# Design review: a helical minibinder against ribosomal protein L5

The starting design was a 90-residue helical minibinder that laid its first two helices against 50S ribosomal protein L5 from the Asgard group.

Target sequence: MSMTKDDYQKDWEEHPMRKPMVAALILHSNVGQSGEELQKVKKIIESIADRECIETRAKKTHREFGVRKDEPIGVLVTIRDEERINELLPKLFDVKDFKVSERAFDNEGNFGFGITEHIEIPGTKYDPNLGVTGLDVMLKLERPGFRVKKRFRRARKIPKKHRLSQEEAIAFAELELGITVESW

Starting design: MKIAIGALRFAERRLEELERIKDKKRARKLIKKIKRLLRRIQRLIDNLEKRASKDDKRKKKRIKELKKTLKRLTRRLDRAERELEEAEKQ

Backbone model:
């Protein structure tokens, strides 16, 4: 029933358009408050990504935490440039010794991990003025879309996005990204 | 191909860091991480080589260059490890 890593590798060699790719690398930090602390975290994440970040906003008012609806409480950056992803990803994996839990993979083939303190990332420096923050790293894996055009352009709808199965995403991550996926 | 290039560049920077470390425990820990990184790069290169078309001379040349770089970094790591072992005997 299930395919091995060798089976996936052969499938990708025979059908290159079925081989998954890293479509996006996402860095996110949930600060939980606006103001100076959010701006400090924003500077940290922008320095790591070498990209401008956006602020994420609260969806509901949480009076017990002093947070109002639509208040900026987090920082997010999405990196889609292949060259930058491949430059940054080894550094991020190194924090986890290139090991990721099988449970970190979702049913759509995406996966992620958390970094408790950003200074764990090789090449970052502690800046007392900015402090330290944690962040989540998320990878979106997709395969290039491919349609059989002979059905006319009415777009007999094959789902527009193909999410990978968990099993294939794990095989891709081990074979092409060089990580070890563990059962924990 | 590009993830392997990125990983090799990262490995070289980690080796540069290792060569500046004075703390023997931190150096030993970093050596272990670099060994794992180089083994993973070797596997990435092996996978690229398996898939290289017989007729794709440009890709085969690029893979050969990656192998040369990996070998150089491996020798550099071996040298650093021997120096650490000698320092630990003092």
């Amino acid at each position: 029933m299930s395919m091995t890593k060798d089976d996936y590798q052969k499938d990708w060699e025979e059908h290159p358009m079925r081989k998954p790719m890293v479509a996006a690398l996402i860095l996110h930090s949930n600060v939980g408050q606006s103001g100076e602390e959010l701006q400090k975290v924003k500077k940290i994440i922008e320095s790591i990504a070498d990209r401008e970040c956006i602020e994420t906003r609260a969806k509901k008012t949480h009076r017990e935490f002093g947070v109002r609806k639509d208040e900026p409480i987090g920082v997010l950056v999405t990196i889609r440039d292949e060259e930058r992803i491949n430059e940054l990803l080894p550094k991020l994996f190194d924090v986890k010794d290139f090991k990721v839990s099988e449970r970190a993979f979702d049913n759509e083939g995406n996966f992620g991990f958390g970094i408790t303190e950003h200074i764990e990332i090789p090449g970052t420096k502690y800046d007392p003025n900015l402090g330290v923050t944690g962040l989540d790293v998320m990878l979106k894996l997709e395969r290039p879309g491919f349609r059989v055009k002979k059905r006319f352009r009415r777009a007999r709808k094959i789902p527009k996005k193909h999410r990978l199965s968990q099993e294939e995403a794990i095989a891709f991550a081990e074979l092409e990204l060089g990580i070890t996926v563990e059962s924990w | 191909m590009k993830i392997a290039i990125g990983a090799l560049r990262f490995a070289e920077r980690r080796l540069e860091e290792l060569e500046r470390i004075k703390d023997k425990k931190r150096a030993r820990k970093l050596i272990k991480k670099i060994k794992r990184l180089l083994r993973r790069i070797q596997r990435l290169i092996d996978n690229l080589e398996k898939r290289a078309s017989k007729d794709d001379k440009r890709k085969k040349k690029r893979i050969k260059e990656l192998k040369k770089t990996l070998k150089r970094l491996t020798r550099r790591l071996d040298r650093a490890e021997r120096e650490l072992e000698e320092a630990e005997k003092q």

On binder helix 1, Ile3, Ala7 and Phe10 gathered around target Pro90, and Arg14 paired with target Asp94. On helix 2, Lys33 and Arg36 paired with target Asp97, Leu37 and Arg40 rested against target Phe98, and Leu44 and Asn47 followed the target segment from Leu175 to Gly178. All structures and outcomes described here were computed, and none was measured.

## Arg43Tyr

Arg43Tyr, when placed in the starting design, was predicted to favor binding. The arginine, on helix 2, had no lasting partner, whereas tyrosine lay against target Glu174 and Gly178 and hydrogen-bonded to the Glu174 backbone. This new foothold apparently outweighed the loss of a hydrogen bond from binder Arg40 to the target Asp97 backbone. The mutation was carried forward.

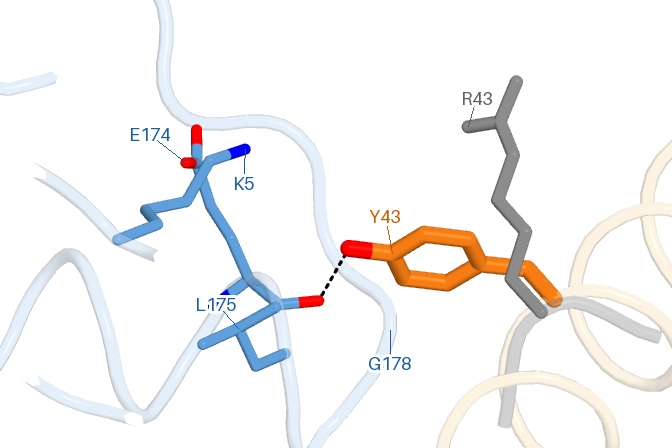
Arg43Tyr, with the old side chain in gray, the new one in orange, and target Lys5, Glu174, Leu175 and Gly178 in blue. Only one of the repeated predictions is pictured each time, with dashes for its possible hydrogen bonds; the text goes by what most predictions agree on, which may be fewer bonds.

## Leu37Pro

The Leu37Pro variant was predicted to bind far less tightly than the best design so far. Leucine had rested against target Phe98, and with proline the binder could not be placed reliably. Proline lacks the backbone amide hydrogen that a helix relies on, so it probably disturbed helix 2 as well as removing a hydrophobic contact. Leucine stayed.

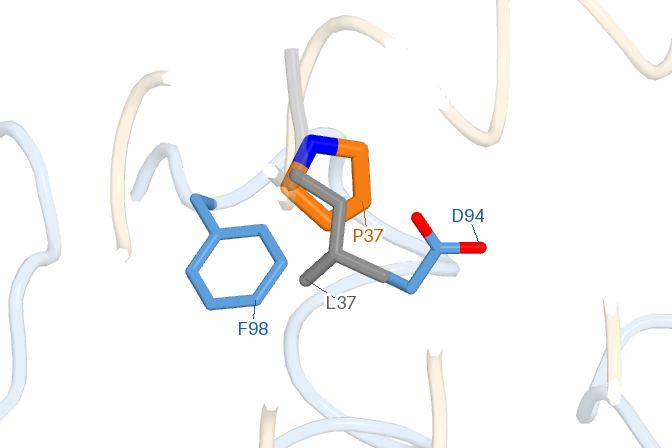
Leu37Pro beside target Asp94 and Phe98.

## Lys50Ile

Once Lys50Ile was introduced, the design became a weaker binder in the prediction. Neither side chain at this helix 2 position touched the target consistently, so direct contacts did not explain the result. The mutation was dropped.

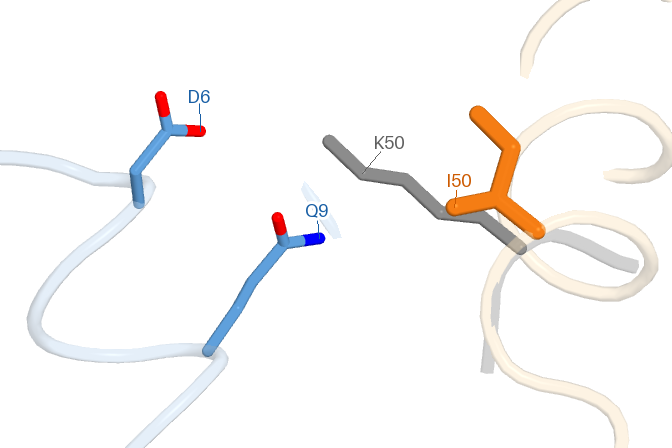
Lys50Ile with target Asp6 and Gln9.

## Arg40Asn

In the Arg40Asn variant, predicted recognition of the target was poorer. Arginine had leaned on target Phe98 while hydrogen-bonding to Thr180 and the Gly178 backbone. Asparagine kept only the Phe98 contact, and binder Tyr43 also lost its bond to the target Glu174 backbone. The shorter side chain probably could not span these sites, and arginine was retained.

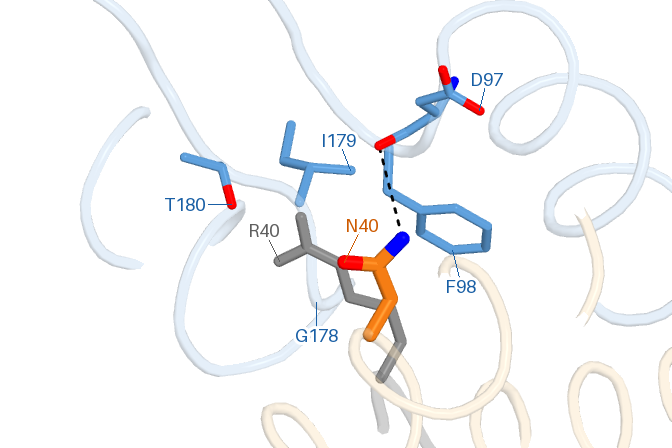
Arg40Asn among target Asp97, Phe98, Gly178, Ile179 and Thr180.

## Lys33Asp

In the Lys33Asp variant, the binder's modelled hold on the target was much weaker. Lysine had formed salt bridges with target Asp94 and Asp97 and a hydrogen bond to the Asp94 backbone, none of which aspartate kept. Binder Arg40 also switched its backbone partner from target Gly178 to Asp97. Placing a carboxylate near this acidic patch likely turned attraction into repulsion, and lysine stayed.

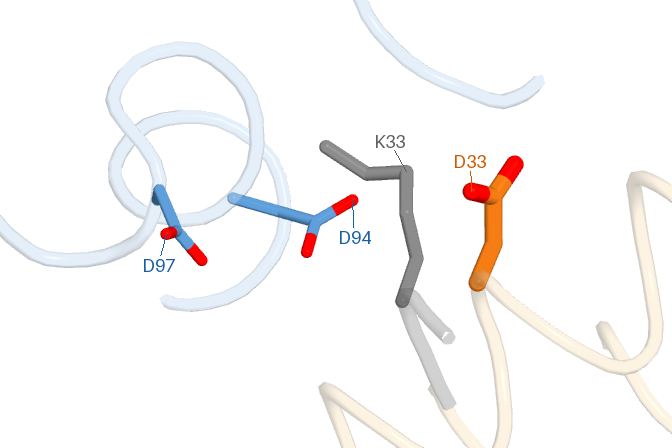
Lys33Asp with target Asp94 and Asp97.

## Asn47Gly and Lys50Ile

Asn47Gly and Lys50Ile, placed together in the best design so far, were predicted to be very unfavorable to binding. Glycine gave up the asparagine's hydrogen bond to the target Leu175 backbone, while position 50 remained without a partner. Binder Arg40 lost its bond to target Gly178, and binder Leu44 parted from target Leu177. Glycine may have loosened helix 2, adding to the cost already seen for Lys50Ile. Neither was kept.

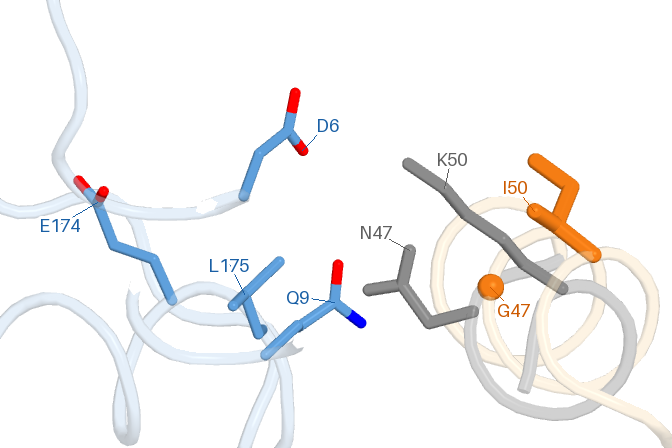
Asn47Gly and Lys50Ile with target Asp6, Gln9, Glu174 and Leu175.

## Arg14Lys and Leu37Tyr

The variant with Arg14Lys and Leu37Tyr was expected to bind much less tightly than the best design so far. The arginine had engaged target Asp94 and Pro122, and the leucine Phe98, but the variant yielded no dependable binding arrangement. Lysine's shorter reach or tyrosine's bulk could have been responsible; their effects could not be separated. Both were discarded.

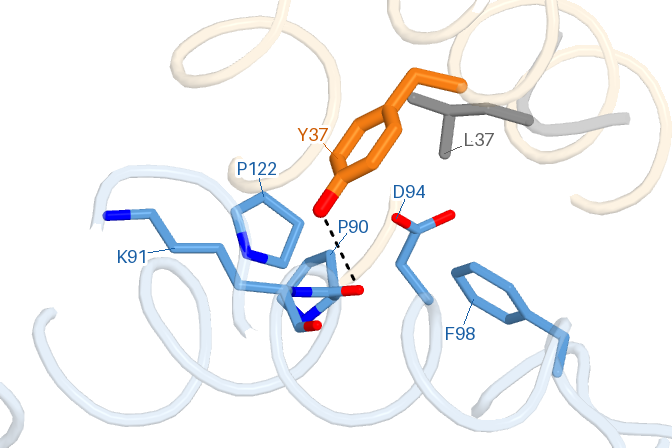
Leu37Tyr with target Pro90, Lys91, Asp94, Phe98 and Pro122.

## Arg9Leu

With Arg9Leu introduced, the design became a weaker predicted binder. The arginine, on helix 1, had only grazed target Glu83, and leucine found no regular partner. A loss of longer-range attraction to that glutamate was possible, but the contacts offered little explanation. Arginine remained.

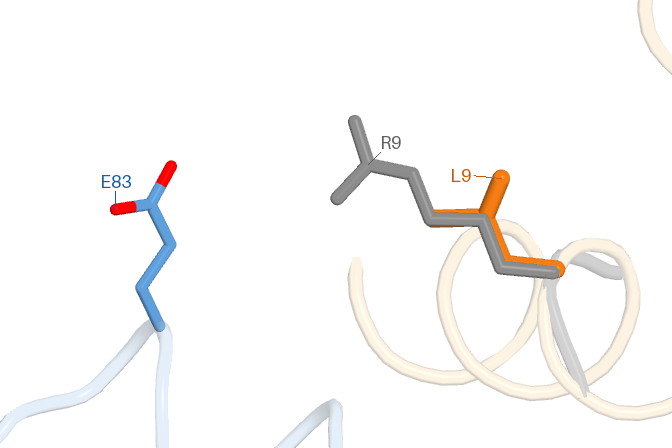
Arg9Leu with target Glu83.

## Gly6Ala

In the Gly6Ala variant, computed recognition of the target was better. Glycine had just brushed target Asn86 and Pro90, whereas alanine settled against Asn86. Binder Ile3 shifted from target Pro90 to Leu177, binder Arg51 reached target Glu13, and binder Arg40 lost its bond to target Thr180. The added methyl group plausibly filled a small gap and steadied helix 1. Gly6Ala joined Arg43Tyr in the best design so far.

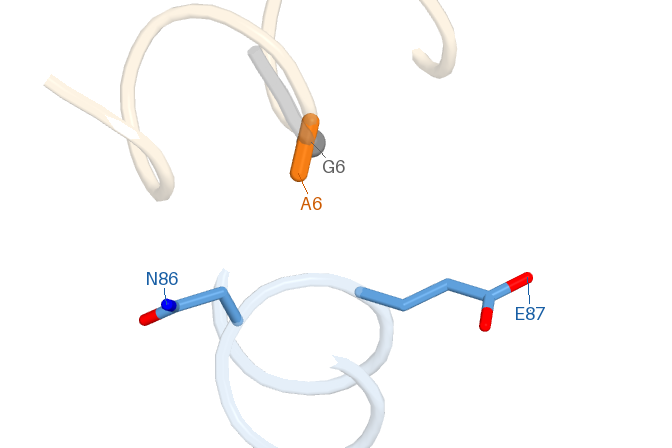
Gly6Ala beside target Asn86 and Glu87.

## Ile3Gln and Phe10Gln

With Ile3Gln and Phe10Gln, the binder's predicted hold was far weaker. The isoleucine had nestled against target Leu89 and Leu177, and the phenylalanine against Pro90, Lys91, Asp94 and Pro122. With glutamines, the binder's position became uncertain. Polar amides probably made poor substitutes for the hydrophobic face of helix 1, although neither mutation was tested alone. The pair was not kept.

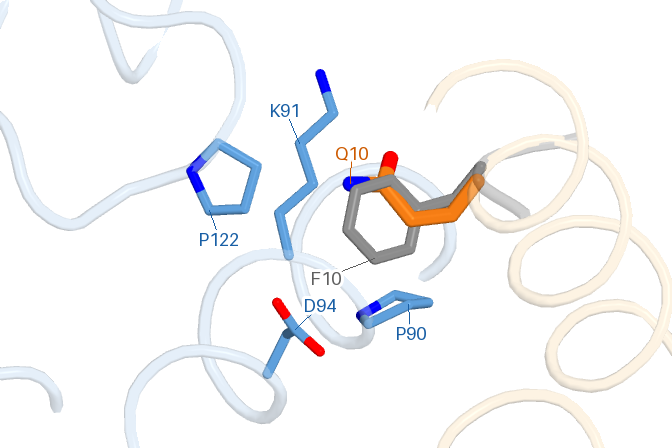
Phe10Gln, with the variant laid onto the earlier design's pose, near target Pro90, Lys91, Asp94 and Pro122.

## Ile3His and Lys50Leu

Ile3His and Lys50Leu together were computed to be strongly unfavorable to binding. Histidine kept the contact with target Leu177 but lost Leu89. Binder Lys50 had by now formed a salt bridge with target Asp6, which leucine could not make. Binder Ala7 also left target Pro90, and binder Arg51 lost its bridge to target Glu176. Poorer hydrophobic fit and lost charge pairing may both have contributed, and neither mutation was adopted.

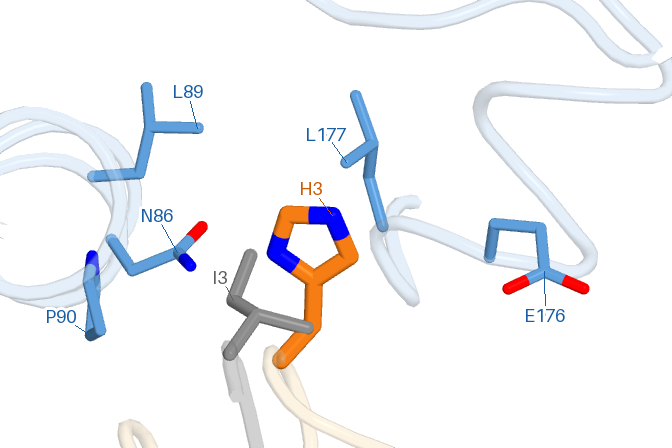
Ile3His among target Asn86, Leu89, Pro90, Glu176 and Leu177.

## Arg14Ala

The Arg14Ala variant was modelled as binding far less tightly than the best design so far. Alanine reproduced neither arginine's salt bridge with target Asp94 nor its contact with Pro122. Other contacts rearranged, with binder Lys2 replacing Ala6 against target Asn86, for example. The position seemed to need a long, positively charged side chain, and arginine stayed.

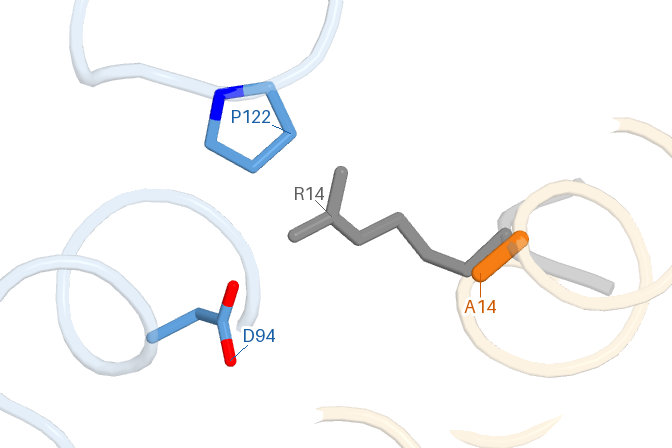
Arg14Ala with target Asp94 and Pro122.

## Phe10Tyr

Once Phe10Tyr was introduced, predicted binding became weaker. Tyrosine kept the ring's contacts with target Pro90, Lys91, Asp94 and Pro122 and added a hydrogen bond to Asp94. Elsewhere, binder Ile3 traded target Leu177 for Pro90, and binder Arg36 no longer lay against target Asp97. The new bond may not have repaid the cost of taking a hydroxyl out of water. Phenylalanine was retained.

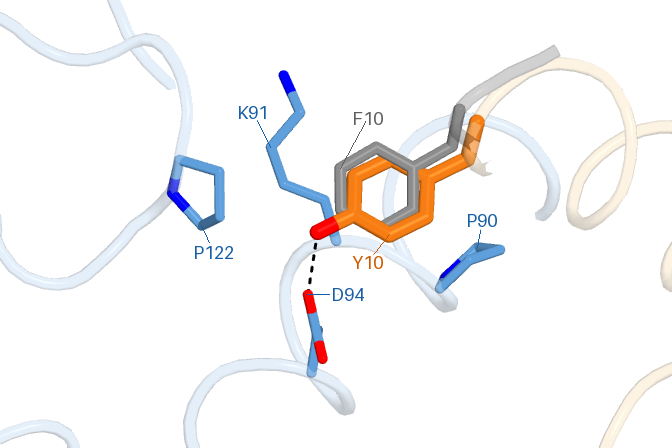
Phe10Tyr among target Pro90, Lys91, Asp94 and Pro122.

## Ala7Asp

In the Ala7Asp variant, modelled recognition of the target was much poorer. Aspartate still touched target Pro90, as alanine had, but binder Ile3 lost both target Leu89 and Leu177. A larger, charged group against the nonpolar proline ring probably disturbed the seating of helix 1. Alanine stayed.

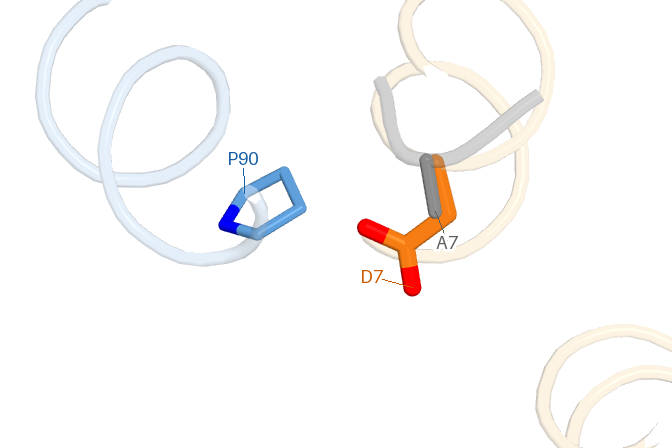
Ala7Asp beside target Pro90.

## Arg36Ile and Arg51Phe

With Arg36Ile and Arg51Phe, the binder's predicted hold on the target was stronger. Isoleucine stayed against target Asp97 without the former salt bridge. Binder Arg51 had touched target Gln9 and Glu13 and paired with Glu176, but sat near the positive Lys19; phenylalanine instead lay against target Asp6, Gln9 and Lys10. Relief of repulsion and new packing on the target's N-terminal helix may have helped, though neither mutation could be credited alone. Both were carried forward.

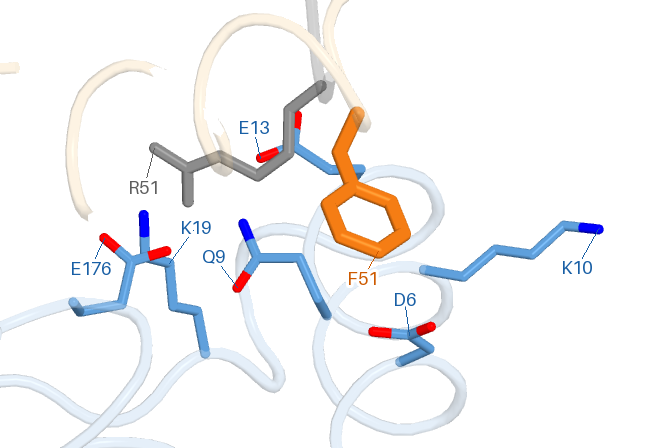
Arg51Phe with target Asp6, Gln9, Lys10, Glu13, Lys19 and Glu176.

## Tyr43His

Tyr43His, placed in the best design so far, was predicted to matter little for binding. Tyrosine by this stage rested on target Leu175, while histidine hydrogen-bonded to the target Glu174 backbone. One ring's contact apparently compensated for the other's, and tyrosine was kept.

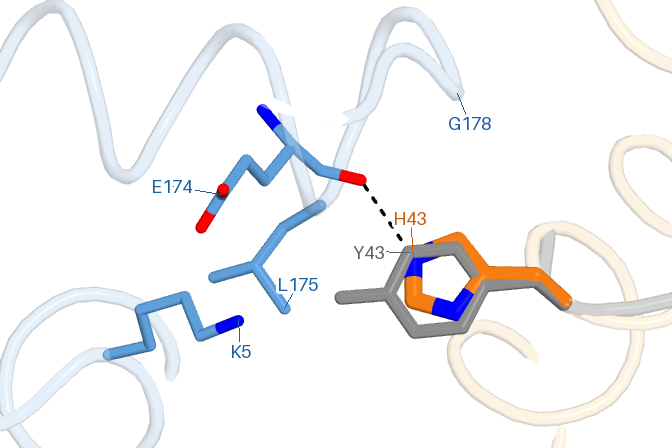
Tyr43His with target Lys5, Glu174, Leu175 and Gly178.

## Asn47Met

The Asn47Met variant was expected to bind about as tightly as the best design so far. Methionine replaced the hydrogen bond to the target Leu175 backbone with packing against that residue, while binder Tyr43 lost its own Leu175 contact. The exchange seemed roughly even, and asparagine stayed.

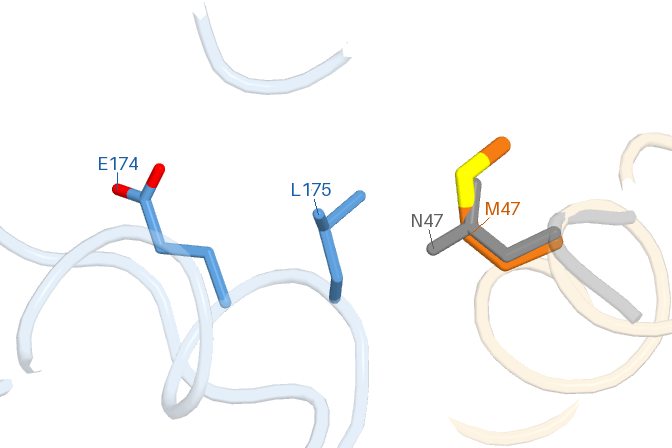
Asn47Met beside target Glu174 and Leu175.

## The final design and what the target favors

The best design overall carried Gly6Ala, Arg36Ile, Arg43Tyr and Arg51Phe. It was predicted to bind far better than the starting design, with a confidently modelled interface.

Final design: MKIAIAALRFAERRLEELERIKDKKRARKLIKKIKILLRRIQYLIDNLEKFASKDDKRKKKRIKELKKTLKRLTRRLDRAERELEEAEKQ

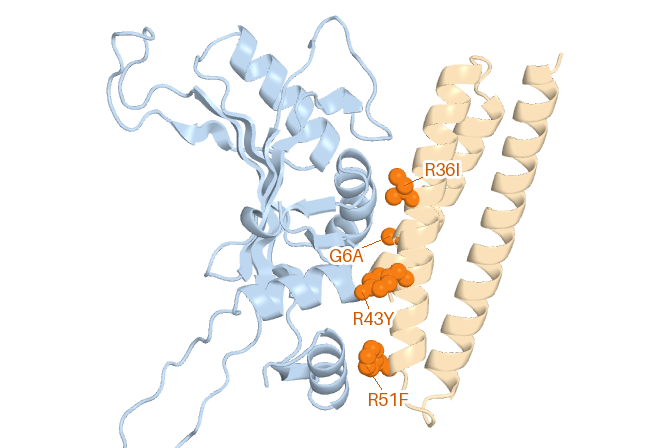
The final complex, with the target in pale blue, the binder in pale orange and the side chains that differ from the start as orange spheres.

On binder helix 1, the predictions favored a closely fitted nonpolar face: Ile3 against target Leu89 and Leu177, alanines at positions 6 and 7 against target Asn86 and Pro90, and Phe10 between target Pro90 and Pro122. They also favored long, positive side chains, with binder Arg14 and Lys33 meeting the acidic patch of target Asp94 and Asp97, and binder Arg40 spanning target Phe98 and the Gly178 backbone.

Elsewhere on helix 2, they favored Leu37 against target Phe98, tyrosine or histidine at position 43, asparagine or methionine at 47, and Ile36 with Phe51 as a pair. They argued against aspartate at binder positions 7 and 33, proline at 37, short side chains at 14 and 40, and a ring hydroxyl at 10, as well as the paired mutations that made position 3 polar or put glycine at 47. Binder Arg9 and Lys50 also fared better in the predictions than their hydrophobic replacements, even when they had little contact with the target.